# Designing a minibinder against a Mammaliicoccus SpoOB domain protein

A strand glycine stood out in this site, leaving a gap among its neighbours' side chains. It belonged to the target, a SpoOB alpha-helical domain-containing protein from Mammaliicoccus.

Target sequence: MNNLDVYLKSRHDFVNQFQLLYTYKQLGKDDEVNSLLDELYNNLKQEQLFLNAPCRKFVQEVFEHKISTSGSKWTFEIECSYDEYYQKNLELSDSVMLDIYQTLKSVIKEQCDDIQLGLRLTVEKEFVILNIFLNEMNLNDEQLKIMFSEYNVEILSEDDNDKEIEFFININELEV

Starting binder, 71 residues: RYYDYEFREYARRNRSGSEREYYRFFRDFFYSQYGRYRSSFYGRHSREFREERKEFLRDFREFYRDYLDRR

Folding the sequences together gives this model.
């Protein structure tokens, strides 16, 4: 991946979103303008929070994967109410989340570049939760459970086309 | 308000439950109330779903802290 390719992809996406905003503005669709602005701002804010999260190896692996895939759609969320545990708990969870993500990547590379992937981190006092959302996964729940048998994992989706995989990471088990 | 009863009944039956077990119950209850947003990728990441989930997590933290401090 070179820097020009990354820049061009980001610029193209940005231009498309502004074109949609200007179209709604020209048509007098103020409610649609406001809704799209709020959604765009919130998505950018969440992505920025995710990029700056203290789980540095996990974040790097995720964004290297994102940059290497074209045509994919990505969402990012971080939920935290305990500022004093944010740094510690995400640092402690970094290696486990990296391992989980690398395992997931080995499965995803059999798919193509047209995936939709979402990541949510929920940081609590004594645990971190990683939720992974996948579109059109070609694996059943039993295969996922076997693949992630070393982890506290639950498959939460009932739809074969949309998977939600939840990993529960107990911080107390990670402290040395 | 309605979910306060359900949470209190769960806690009464599971007085020694772990934080994970309480989180699972609250999560499952939340999805039972907002399941239409769960059924699609974009629904799960919509502004409406995110706002409801933020309020849910605040209620869970308040319930967990208040209830378990009293046992």
């Amino acid at each position: 991946m070179n820097n020009l390719d990354v820049y061009l992809k980001s610029r193209h996406d940005f231009v498309n979103q502004f074109q949609l905003l200007y179209t709604y503005k020209q048509l007098g669709k103020d409610d649609e303008v406001n809704s799209l602005l709020d959604e765009l701002y919130n998505n950018l804010k969440q992505e920025q929070l995710f990029l700056n999260a203290p789980c540095r190896k996990f974040v790097q692996e995720v964004f290297e994967h994102k940059i290497s895939t074209s045509g994919s759609k990505w969402t990012f969320e971080i939920e935290c109410s305990y500022d004093e545990y944010y740094q510690k708990n995400l640092e402690l969870s970094d290696s486990v989340m990296l391992d989980i993500y690398q395992t997931l990547k080995s499965v995803i590379k059999e798919q193509c570049d047209d995936i939709q992937l979402g990541l949510r981190l929920t940081v609590e006092k004594e645990f971190v939760i990683l939720n992974i959302f996948l579109n059109e996964m070609n694996l059943n729940d039993e295969q996922l459970k076997i693949m992630f048998s070393e982890y506290n994992v639950e498959i939460l989706s009932e739809d074969d086309n949309d998977k939600e995989i939840e990993f529960f990471i107990n911080i107390n088990e990670l402290e040395v | 308000r309605y979910y306060d009863y359900e949470f209190r009944e769960y806690a009464r039956r599971n007085r020694s439950g772990s934080e994970r077990e309480y989180y699972r119950f609250f999560r499952d209850f939340f999805y039972s109330q907002y399941g239409r947003y769960r059924s699609s990728f974009y629904g799960r990441h919509s502004r409406e779903f995110r706002e409801e989930r933020k309020e849910f997590l605040r209620d869970f933290r308040e319930f967990y802290r208040d209830y378990l401090d009293r046992r």

That glycine, target G118, lay on a surface of strands bearing both hydrophobic and charged residues. Each trial mutated the parent, meaning the best design so far. All structures and binding effects were inferred by computation, and none was measured.

## Helices 4 and 5

Trial 1 combined F41->W and R61->K. Binder F41 had rested on target T75, Q116 and L117, while R61 had hydrogen-bonded to target S81 and touched Y82. Predicted binding came out level with the parent, which was kept. W41 also reached target F133 and N135, and K61 added a salt bridge to target E124, but contacts lost elsewhere may have offset these.

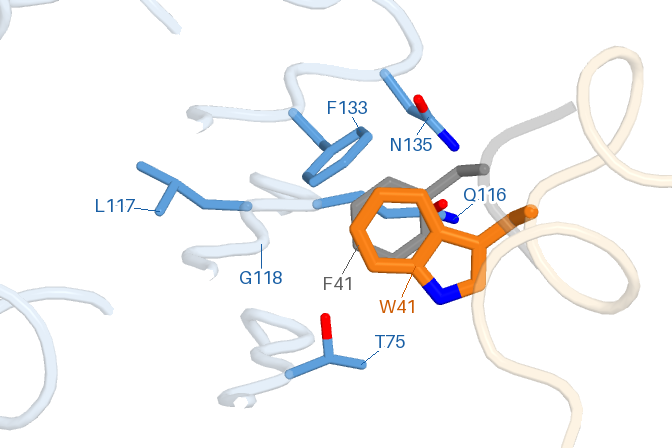
F41->W is shown near target Q116, F133 and N135, with the old side chain gray, the new one orange and target residues blue. The close-ups each come from a single predicted structure, whose polar contacts are dashed; a bond that most other predictions lack is treated as absent in the text.

Trial 2 made R53->M and R65->K. Binder R53 had formed a salt bridge with target E79 while lying against the like-charged R120, and R65 had grazed target Y82. The variant was expected to bind less avidly than the parent and was dropped. M53 only brushed target R120, and K65 had no steady partner. Losing the salt bridge and packing probably outweighed any relief from repulsion.

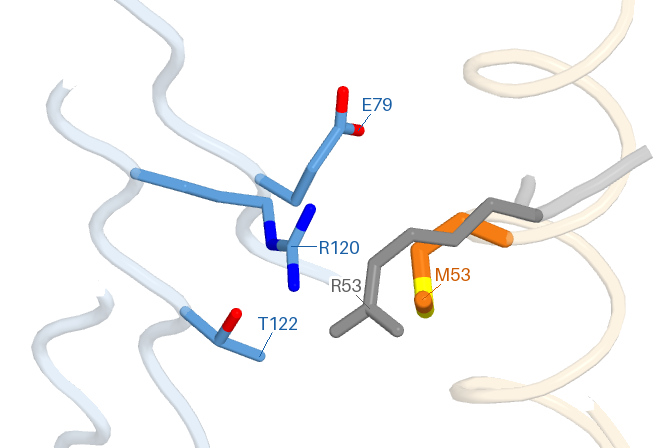
R53->M is shown with target E79, R120 and T122.

Trial 3 paired G35->P with H45->F. Binder G35 had made no steady contact, while H45 had hydrogen-bonded to target T75 and leaned on F133. Modelling indicated improved binding, and both mutations were carried forward. F45 spread over target T75, E77, G118, L119 and F133, whereas P35 only skimmed target E158. A nonpolar ring plausibly suited the space above the glycine, though the proline may also have contributed.

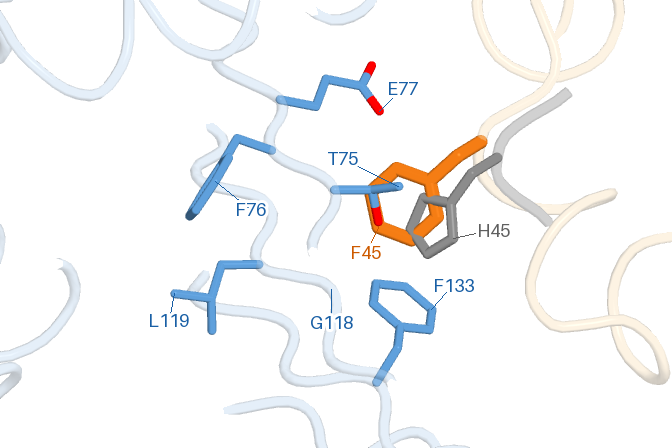
H45->F is shown with target T75, E77, G118 and F133.

Trial 4 introduced Y31->L and F45->D. Binder Y31 had hydrogen-bonded to target E164, and F45 had covered the glycine patch. The computed result was a large loss in binding, so the parent stayed. The variant could not be placed reliably, leaving its contacts unknown. Aspartate beside target E77 would probably be repelled, and leucine could not supply tyrosine's hydrogen bond.

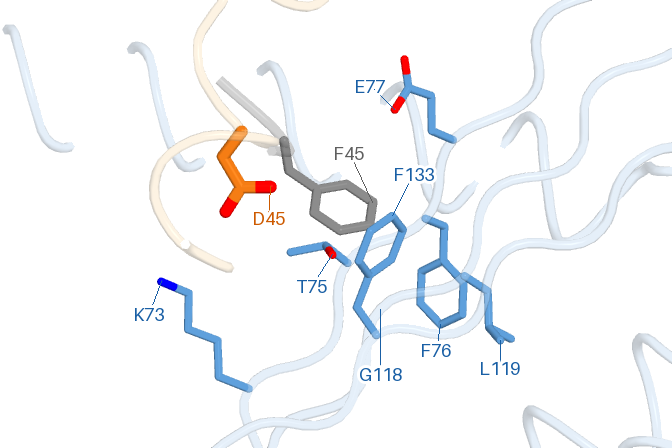
F45->D is shown with target K73, T75, E77, G118 and F133.

Trial 5 tried F45->K with R53->S. Binder F45 had occupied the same patch, and R53 in this parent had touched target R120 and hydrogen-bonded to T122. The variant was predicted to bind far less avidly and was discarded. No dependable arrangement of the complex emerged. The patch may have tolerated neither charge, although a second mutation accompanied each test.

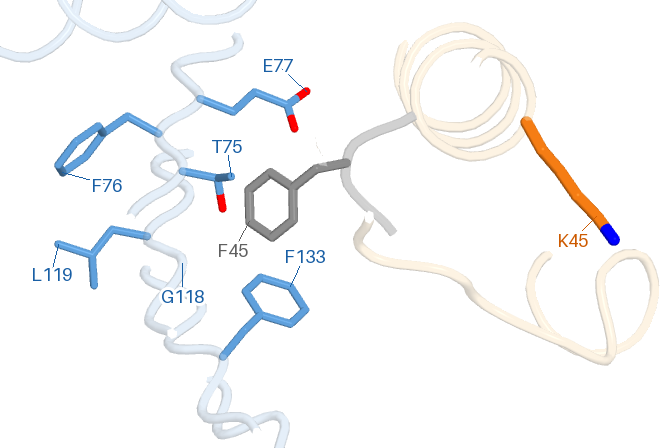
F45->K is shown with target T75, E77, G118 and F133, with the variant laid onto the earlier design's pose.

## Helices 2 and 5

Trial 6 made R27->H and F49->E. Binder R27 had formed salt bridges with target E154 and E166, and F49 had lightly touched target R120. Modelling gave severely impaired binding, and the parent was retained. The binder's position was too uncertain to assign contacts. A shorter, mostly neutral histidine would be unlikely to hold both glutamates, and a charge at position 49 might have disturbed the binder's own packing.

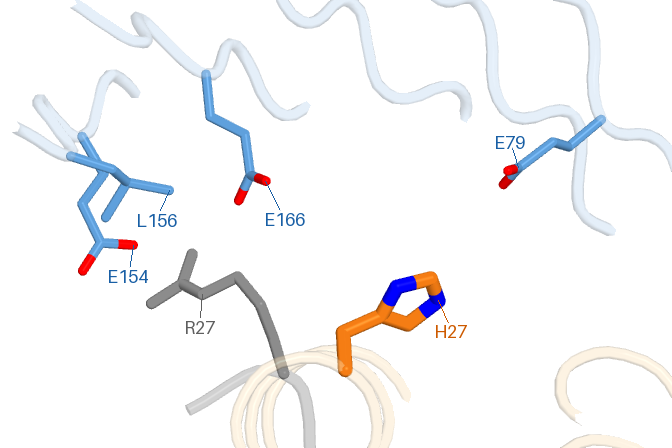
R27->H is shown with target E154, L156 and E166.

Trial 7 combined E19->L and Y64->I. Binder E19 had lain on target F127, close to the like-charged E126, while Y64 had no steady target contact. Predicted binding showed a gain, and this variant became the parent. L19 touched target F127 and F168, while I64 remained unengaged. Replacing a repelled carboxylate with a hydrophobic group beside two rings was the likelier cause, though it was not tested alone.

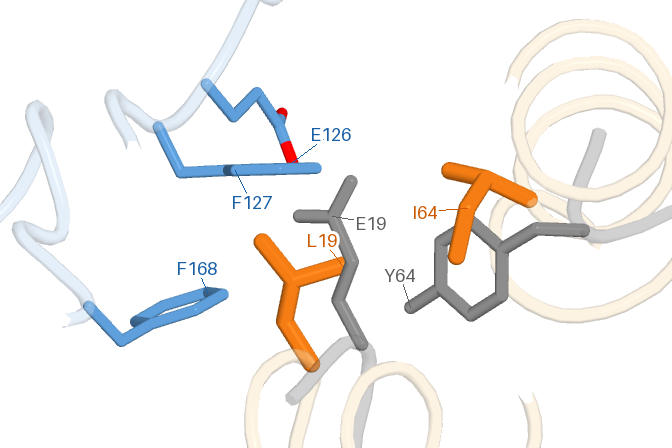
E19->L and Y64->I are shown with target E126, F127 and F168.

Trial 8 paired R20->S with K54->D. Binder R20 had hydrogen-bonded to target N152 and rested on F168, and K54 had lain against target E79. The variant was expected to bind far less avidly and was set aside. S20 kept only target F168, while D54 paired with target R120 but sat near the negative E79. The binder shifted, forming new salt bridges but losing the hydrogen bonds of its Y23 and Y31. Reduced packing and charge repulsion may both have mattered.

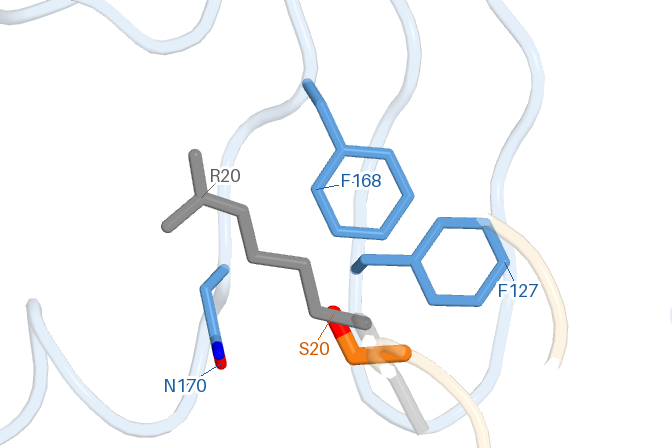
R20->S is shown with target F127, F168 and N170, with the old binder laid onto the new pose.

## Helix 4 and positions beyond it

Trial 9 introduced R38->Q and Y42->W. Binder R38 had bonded to the backbone of target L156 and paired with E158, and Y42 had hydrogen-bonded to target Q116. Modelled binding was essentially unaltered, so neither mutation was kept. Q38 lost steady contact, while W42 held target Q116 and added K73. Either the arginine was dispensable or the larger ring compensated for it.

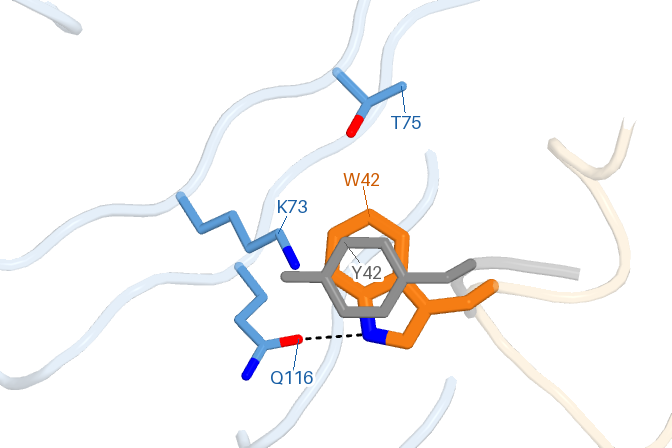
Y42->W is shown with target K73, T75 and Q116.

Trial 10 made Y42->F and K54->R, at positions that had contacted target Q116 and E79, respectively. The prediction was parity with the parent, which stayed. F42 still leaned on target Q116 without the hydrogen bond, and R54 formed a salt bridge with target E79. The tyrosine hydroxyl seemed to matter little, unless that bridge masked its loss.

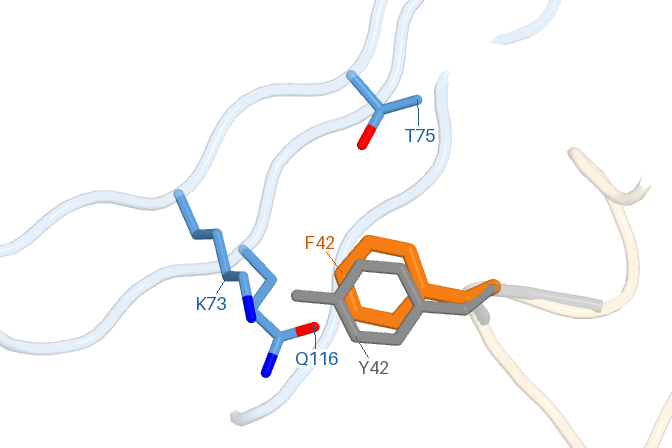
Y42->F is shown with target K73, T75 and Q116.

Trial 11 combined F45->S and F60->Y. Binder F45 had covered target T75, E77, G118 and F133, and F60 had met target F127. The variant was predicted to bind far less avidly and was rejected. Y60 preserved its contact, but S45 scarcely reached target T75. This suggested that the patch needed bulk, since even an uncharged replacement left it uncovered, though a cost from Y60 was not excluded.

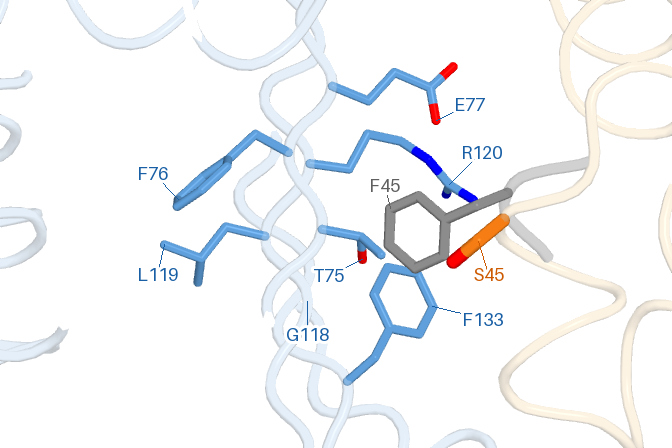
F45->S is shown with target T75, E77, G118 and F133.

Trial 12 tested D4->Q alone, at a helix 1 position with no steady target contact. Modelling indicated much the same binding, and the parent was kept. Q4 found no partner either, consistent with a position outside the interface.

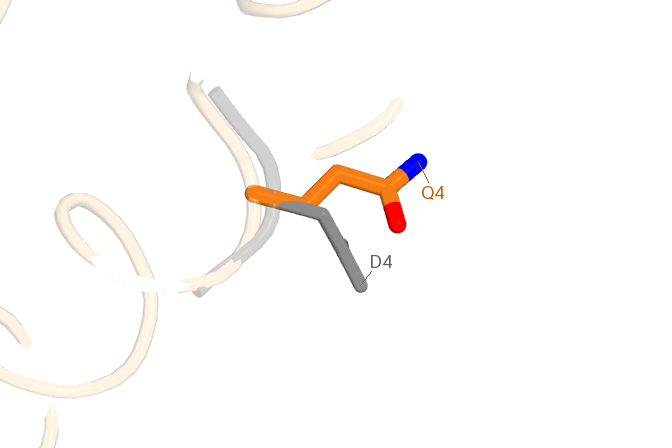
D4->Q is shown, with no target residue near enough to be drawn.

Trial 13 paired R38->K with F49->R. Binder R38 had held target E158 and the L156 backbone, and F49 had grazed target R120. Computed binding showed a loss, and the variant was dropped. K38 only brushed target E158, and R49 had no steady contact. Because losing the R38 contacts had been tolerated in trial 9, suspicion fell on position 49, whose slight target contact did not itself explain the result.

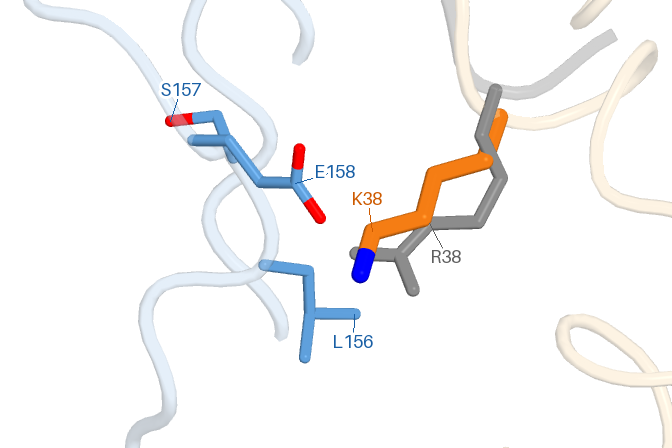
R38->K is shown with target L156, S157 and E158.

## Helix 2 beside target N152 and E154

Trial 14 tested R20->Y alone. Binder R20 had lain against target N152 and F168, hydrogen-bonding to the former. The variant was expected to bind more avidly and became the parent. Y20 touched both residues without that bond, and binder R27 and Y31 gained packing on target E154 and L156, respectively. A rigid ring probably fitted this surface better than a flexible, charged chain.

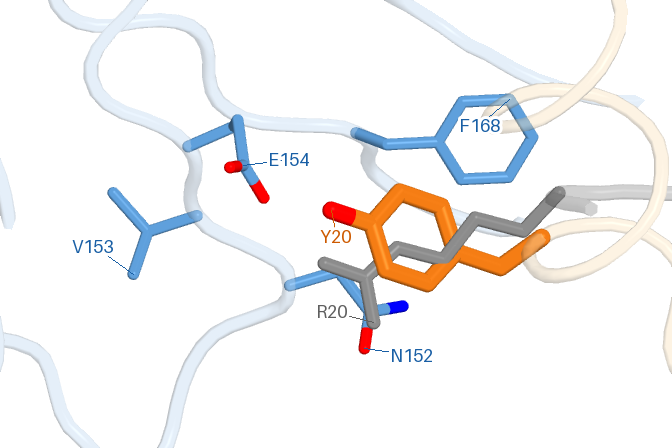
R20->Y is shown with target N152, V153, E154 and F168.

Trial 15 made R24->K and Y34->T. Binder R24 had formed a salt bridge with target E154, while Y34, in a loop, had no steady contact. Modelling gave improved binding, and both mutations were kept. K24 lay against target E154 without the bridge, and T34 remained unengaged. Binder Y31, R53 and L57 gained packing, while R44 and R53 lost salt bridges. The contacts offered no clear explanation.

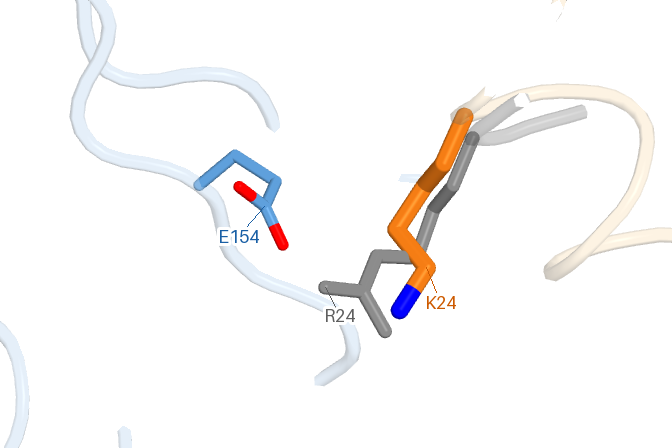
R24->K is shown with target E154.

## The whole interface

The best design came from trial 15 and was predicted to bind far better than the start, with a confidently modelled interface. It carried E19->L, R20->Y, R24->K, Y34->T, G35->P, H45->F and Y64->I.

Final sequence: RYYDYEFREYARRNRSGSLYEYYKFFRDFFYSQTPRYRSSFYGRFSREFREERKEFLRDFREFIRDYLDRR

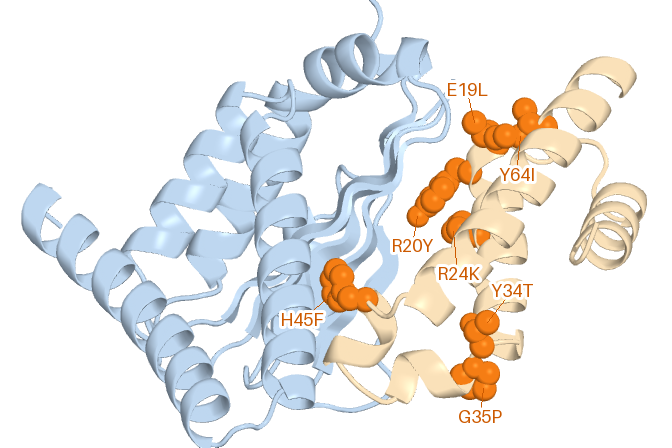
The final complex is shown with the target pale blue, the binder pale orange and side chains that differ from the start as orange spheres.

The predictions favored nonpolar cover over two patches. At target G118 and F133, that meant phenylalanine at binder position 45, with aromatics at 41 and 42, where the choice of ring seemed flexible. At target F168, it meant binder L19, Y20 and Y23.

Around these patches, favored designs met the target's glutamates with positive or hydrogen-bonding groups: binder R27 at target E154 and E166, Y31 at target E164, and lysine or arginine at 54 beside target E79. They also kept binder R53 against target T122. The changes to avoid, each inferred from paired mutations, were small or charged residues at binder position 45, charges at 49, serine at 20, aspartate at 54, and replacement of R27, Y31 or R53.